User: The target is a bacterial VRR-NUC domain-containing protein: MSLEKALEKRLTNEVKKMKGLALKFWCVSFTGFPDRVVLIPLGKIFFIEFKDTGKKLSKRQELVHKLLIKLGFQVWVIDTQELLTGFLNAAKG

The starting nanobody is: DVQLVESGGGLVQPGGSLRLSCAASESIAGIATLAWYRQGPGEQRELVAVIQADGGTVYADSVKGRFTISRDNAKNMVYLLMSNLRPEDTAVYYCNRGSSPPWGQGTQVTVSS

How does it sit?

Advisor: All structures and binding changes here are computed predictions, not measurements. Numbering is sequential along each chain, not an antibody scheme.

Binder Ala32 in CDR1 rests against target Val75, CDR2 covers target Ile69, Gln74, Trp76, Leu83 and Gly86, and framework Leu47 meets target Glu82 and Leu83. Binder Asp1 and Arg97 form salt bridges with target Lys56 and Glu62, respectively. In CDR3, Ser99 hydrogen-bonds to target Asp79, and Ser100 to target Gly54's backbone.

User: Does Gly30Glu+Ser99Arg+Ser100Thr hurt the nanobody's binding?

Advisor: Yes, predicted binding suffers. This step replaces both hydrogen-bonding serines and a CDR1 glycine that grazes target His65, Lys66 and Ile69. The variant cannot be placed reliably, and no single substitution can be blamed. The start remains the working design.

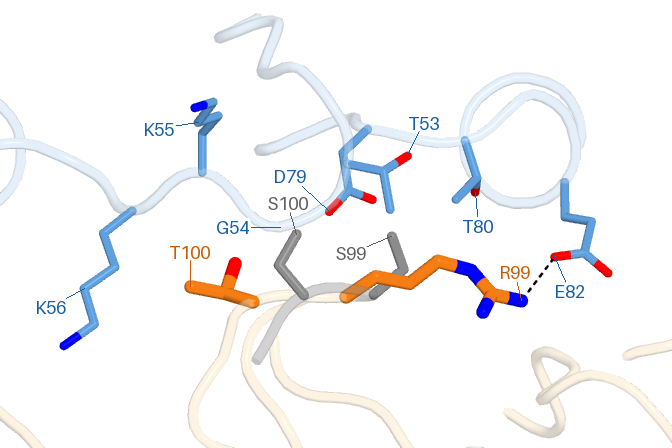
Ser99Arg and Ser100Thr near target Gly54 and Asp79, with old side chains gray, new ones orange and target residues blue. Dashes in these pictures mark polar contacts in a single prediction; the discussion ignores those that don't recur across predictions.

User: Can you tell me whether Gly30Leu makes a weaker binder?

Advisor: Not weaker, just about equivalent in the predictions. Leucine reaches target Lys66, Ile69 and Lys70, and binder Gln52 gains a hydrogen bond to target Val75's backbone. The added contact brings no clear benefit, so Gly30 stays.

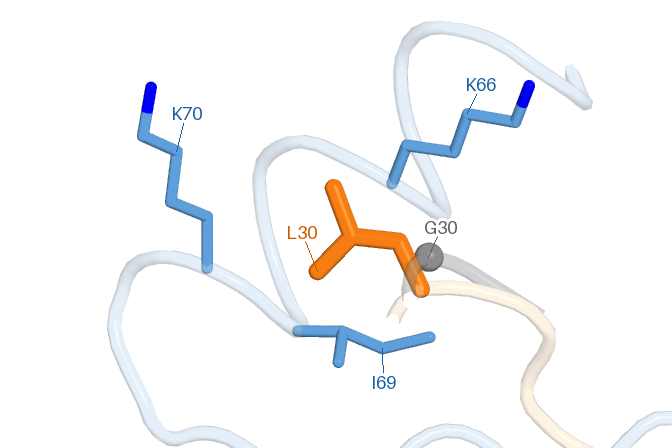
Gly30Leu beside target Lys66, Ile69 and Lys70.

User: Would Val58Thr+Gly98Ile+Ser100Ile make the binder better?

Advisor: Probably not; it looks worse, with no dependable pose. Threonine adds polarity where valine lies against target Trp76 and Gly86, while the isoleucines add bulk near target Asp79 and remove a hydroxyl by target Gly54. Any of these could contribute.

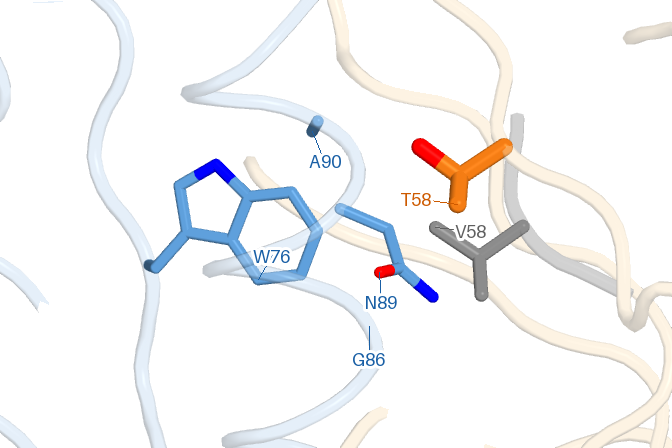
Val58Thr near target Trp76 and Gly86.

User: Report the expected outcome of Ile31Leu relative to the working design.

Advisor: Likely impaired. Binder Ile31 only brushes target Ile69, and the variant's placement is uncertain, so the contacts don't explain the loss.

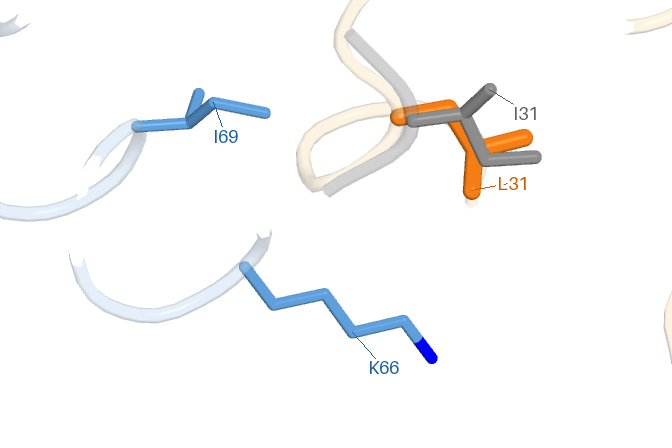
Ile31Leu near target Lys66 and Ile69.

User: Does Gly30Lys hurt binding?

Advisor: Yes, it is predicted to, and no convincing pose emerges. A long side chain with a polar tip may suit this spot poorly, beside the target's nonpolar Ile69 and positive Lys66.

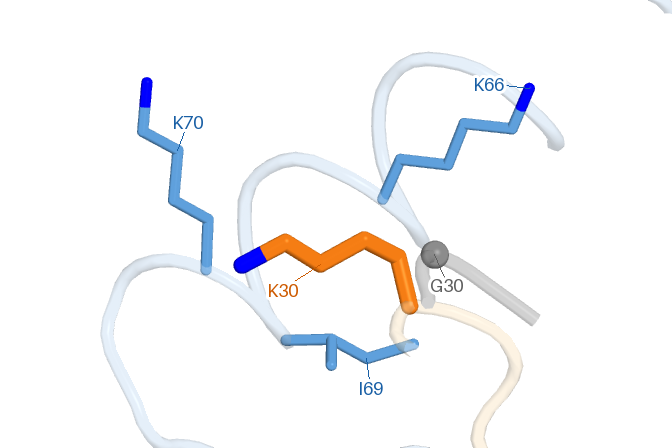
Gly30Lys beside target Lys66, Ile69 and Lys70.

User: I wonder whether Gln52Ala makes a weaker binder.

Advisor: Yes, weaker as modelled. Gln52 in CDR2 leans on target Trp76, and alanine may be too short to cover that ring, though the variant's contacts are uncertain.

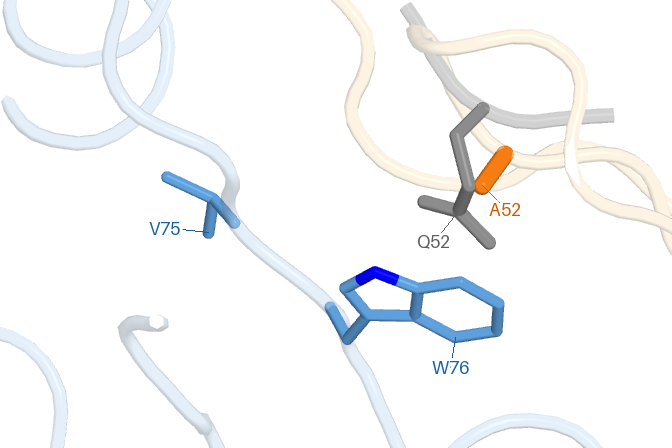
Gln52Ala near target Val75 and Trp76.

User: Would Thr33Trp make the binder better?

Advisor: Probably not; it looks worse. Thr33 in CDR1 lightly touches target Val75, Trp76 and Val77. Tryptophan yields no reliable pose, perhaps because it is too bulky to fit against this strand.

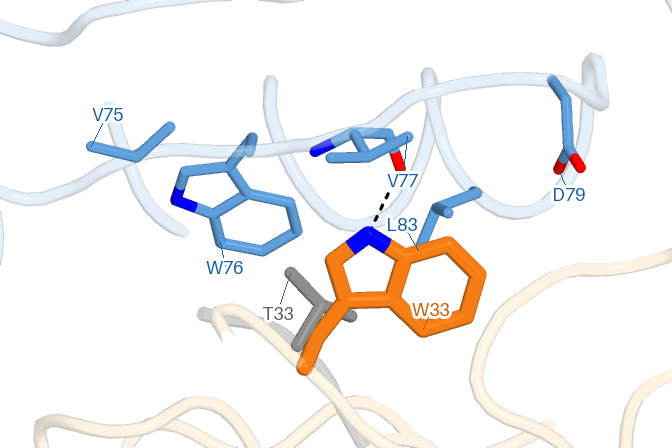
Thr33Trp near target Val75, Trp76 and Val77.

User: Report the expected outcome of Asp54Asn.

Advisor: Likely improved, and it enters the working design. Aspartate in CDR2 simply rests against target Gln74. Asparagine hydrogen-bonds to the backbones of target Ile69 and Phe73, nestles against target Gly72 and Phe73, and bonds to Gln74 through its own backbone. Its amide can donate hydrogen bonds to backbone carbonyls, which aspartate cannot, and that plausibly explains the gain.

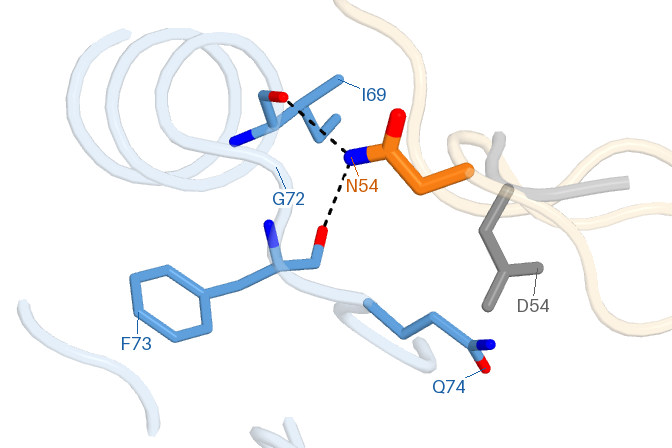
Asp54Asn beside target Ile69, Gly72, Phe73 and Gln74.

User: Does Gln52Arg+Val58Asp+Ser99Gln hurt binding?

Advisor: Yes, predicted binding falls sharply. Both residues touching target Trp76 become charged, and a longer side chain replaces the serine bonded to target Asp79. No trustworthy pose results, and the effects cannot be separated.

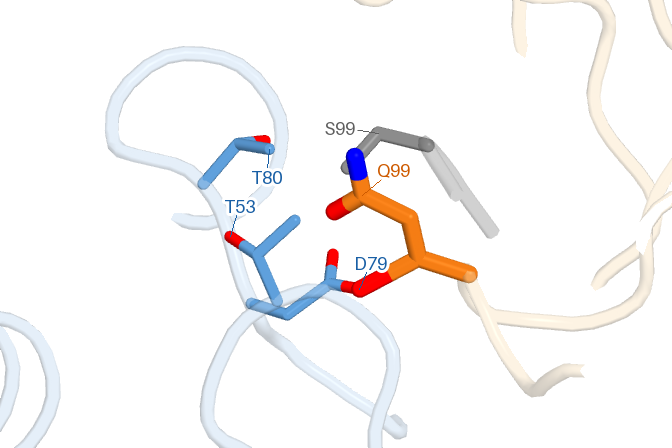
Ser99Gln near target Thr53, Asp79 and Thr80.

User: Can you tell me whether Gly30Arg weakens the binder?

Advisor: Yes, it is predicted to be far weaker, with no clear placement. Glycine makes little contact here, and arginine, like lysine, may bring an unwelcome polar group toward target Lys66 and Ile69.

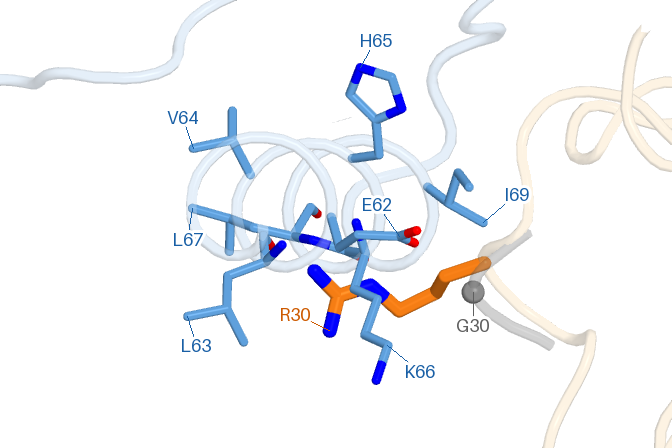
Gly30Arg laid onto the earlier design's pose, near target His65, Lys66 and Ile69.

User: Would Asn54Tyr make the binder better?

Advisor: Probably not; it looks worse. Tyrosine lies against target Gln74 and hydrogen-bonds to it and to target Trp76, but gives up the bonds to the target backbone at Ile69 and Phe73. The compact amide seems to fit that loop better, and Asn54 stays.

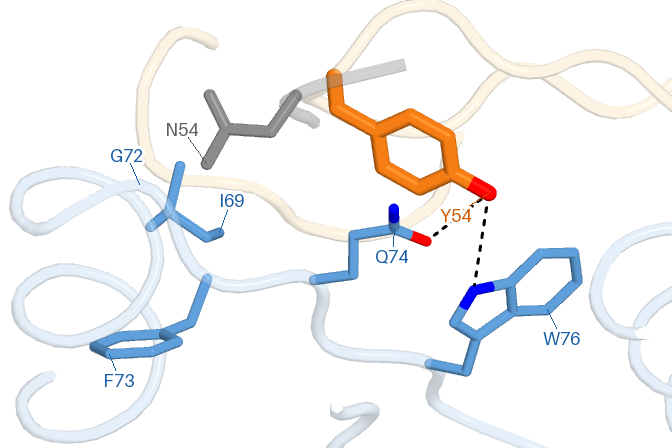
Asn54Tyr near target Ile69, Phe73, Gln74 and Trp76.

User: Report the expected outcome of Arg97Trp.

Advisor: Likely severely impaired. Arg97 in CDR3 pairs with Glu62 on a target helix, and neutral tryptophan cannot form that salt bridge. This is a plausible cause, though the new pose is uncertain.

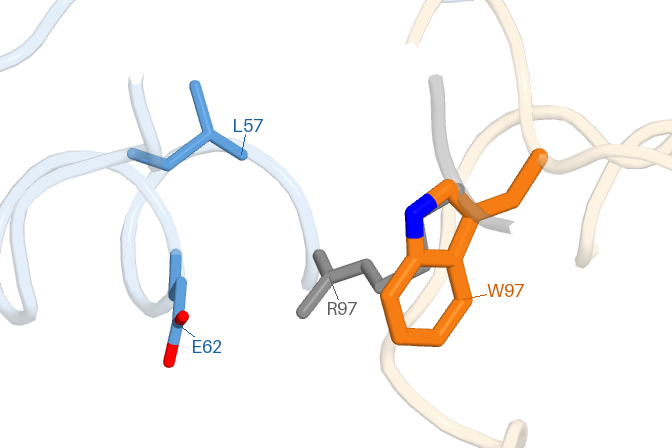
Arg97Trp near target Leu57 and Glu62.

User: Does Gly98Ser hurt binding?

Advisor: No, it is predicted to help, and Ser98 joins the working design. Both residues only skim target Asp79, so contacts don't explain the gain. Serine might make CDR3 less flexible.

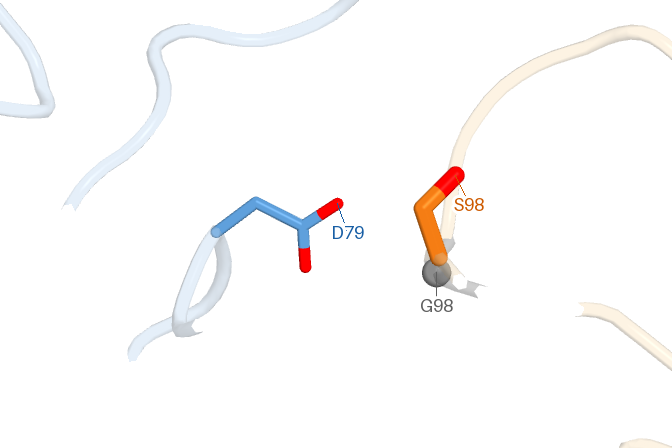
Gly98Ser beside target Asp79.

User: I wonder whether Ile31Leu+Gly56Ala+Ser98Asn makes a weaker binder.

Advisor: Yes, much weaker as modelled. Binder Leu31 and Ala56 make only glancing contact, while Asn98 meets target Val77 and bonds through its backbone to target Lys51. Meanwhile, binder Asn54 loses its hold on target Ile69, Gly72 and Phe73. That loss may matter most, but cannot be traced to one substitution.

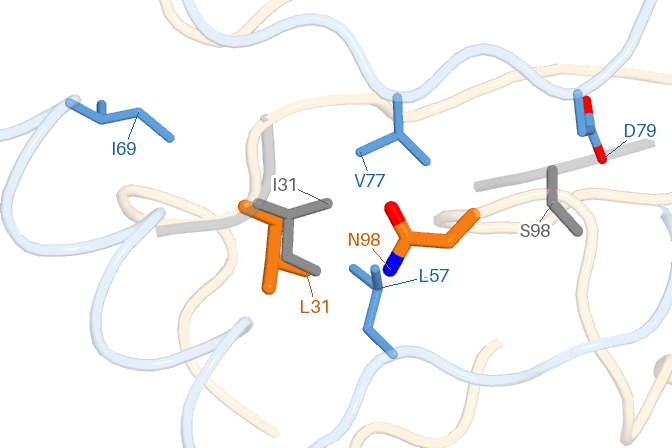
Ser98Asn and Ile31Leu with target Ile69, Val77 and Asp79.

User: Would Thr33Ile+Gln52Pro+Thr57Ala make the binder better?

Advisor: Probably, yes, and all three are carried forward. Binder Thr33, which by now hydrogen-bonds to target Val77's backbone, gives way to an isoleucine against target Trp76 and Leu83. Pro52 keeps contact with Trp76 and adds target Gln74, while binder position 57 has no lasting contact either way.

Nearby, binder Val50 shifts from target Leu83 to Trp76, binder Val58 from target Trp76 to Ala90, and binder Leu47 gains a backbone hydrogen bond to target Glu82. Better nonpolar cover around Trp76 may be responsible, but the credit belongs to the whole step.

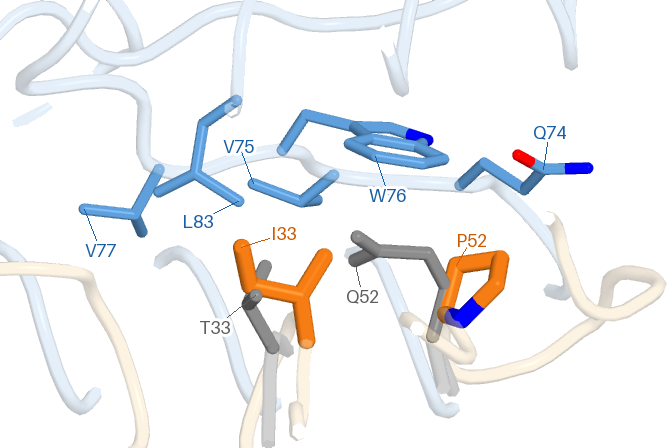
Thr33Ile and Gln52Pro near target Gln74, Trp76 and Leu83.

User: Report the expected outcome of Pro52Gly.

Advisor: Likely greatly impaired. Glycine loses proline's contacts with target Gln74 and Trp76. Binder Asn54 also lets go of target Ile69, Gly72 and Phe73, engaging Gln74 more instead. Proline probably both covers the strand and holds CDR2 in shape.

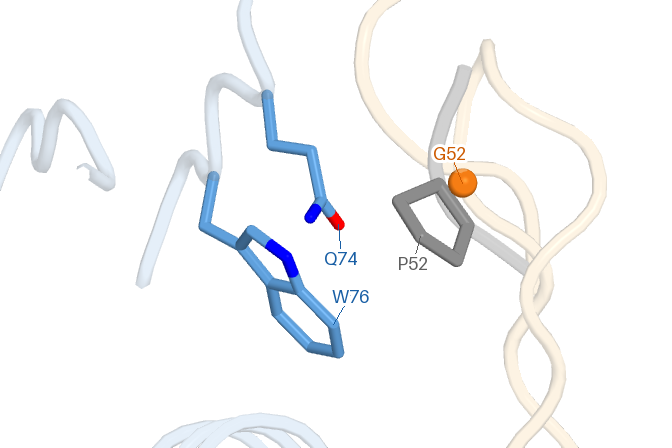
Pro52Gly near target Gln74 and Trp76.

User: Does Ser98His hurt binding?

Advisor: No, predicted binding is essentially unchanged. Ser98 now hydrogen-bonds to target Asp79; histidine instead bonds to target Lys55's backbone and lies against target Val77 and Asp79. Binder Ile33 also reaches Val77, but binder Ser99 loses target Thr80, and Ser100 its bond to target Gly54. Gains and losses seem to cancel, so Ser98 stays.

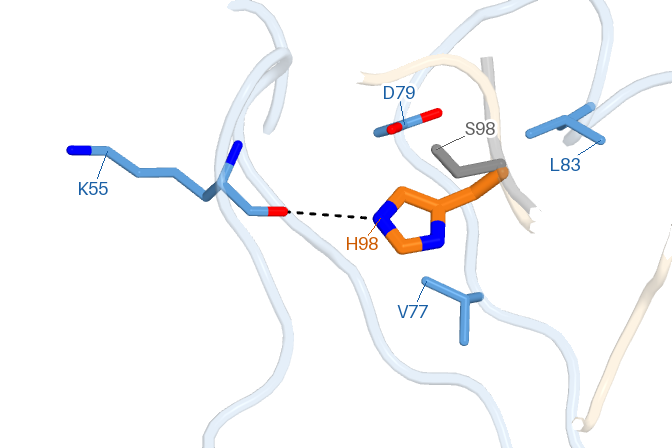
Ser98His near target Lys55, Val77 and Asp79.

User: Can you tell me whether Gly30Gln weakens the binder?

Advisor: Yes, it is expected to. Glutamine presses against target Lys66 and Ile69, which glycine hardly reaches. Placing a polar tip there without a hydrogen bond may cost more than the contact returns.

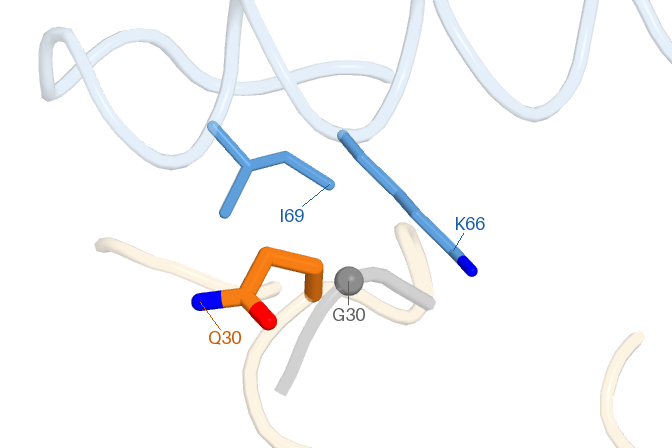
Gly30Gln beside target Lys66 and Ile69.

User: Which design is best overall?

Advisor: The one carrying Thr33Ile+Gln52Pro+Asp54Asn+Thr57Ala+Gly98Ser, predicted to bind far better than the start, with a confidently modelled interface: DVQLVESGGGLVQPGGSLRLSCAASESIAGIAILAWYRQGPGEQRELVAVIPANGGAVYADSVKGRFTISRDNAKNMVYLLMSNLRPEDTAVYYCNRSSSPPWGQGTQVTVSS

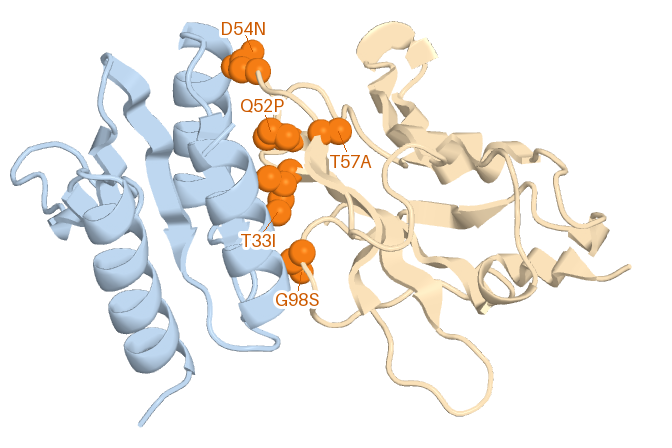
The final complex, with the target pale blue, the binder pale orange and side chains that differ from the start as orange spheres.

User: What does this target want from a binder?

Advisor: The predictions favor moderately sized nonpolar side chains on and around target Trp76 and Leu83, supplied by binder Ile33, Leu47, Val50, Pro52 and Val58. They favor a compact hydrogen-bond donor, Asn54, against the target backbone at Ile69 and Phe73, a positive Arg97 opposite target Glu62, and small hydroxyl side chains at binder positions 98 to 100 around target Asp79, though histidine is tolerated at 98.

On the binder, they disfavor long polar or charged residues at 30, leucine at 31, tryptophan at 33 or 97, alanine or glycine at 52, and changes that pull position 54 away from the target's loop.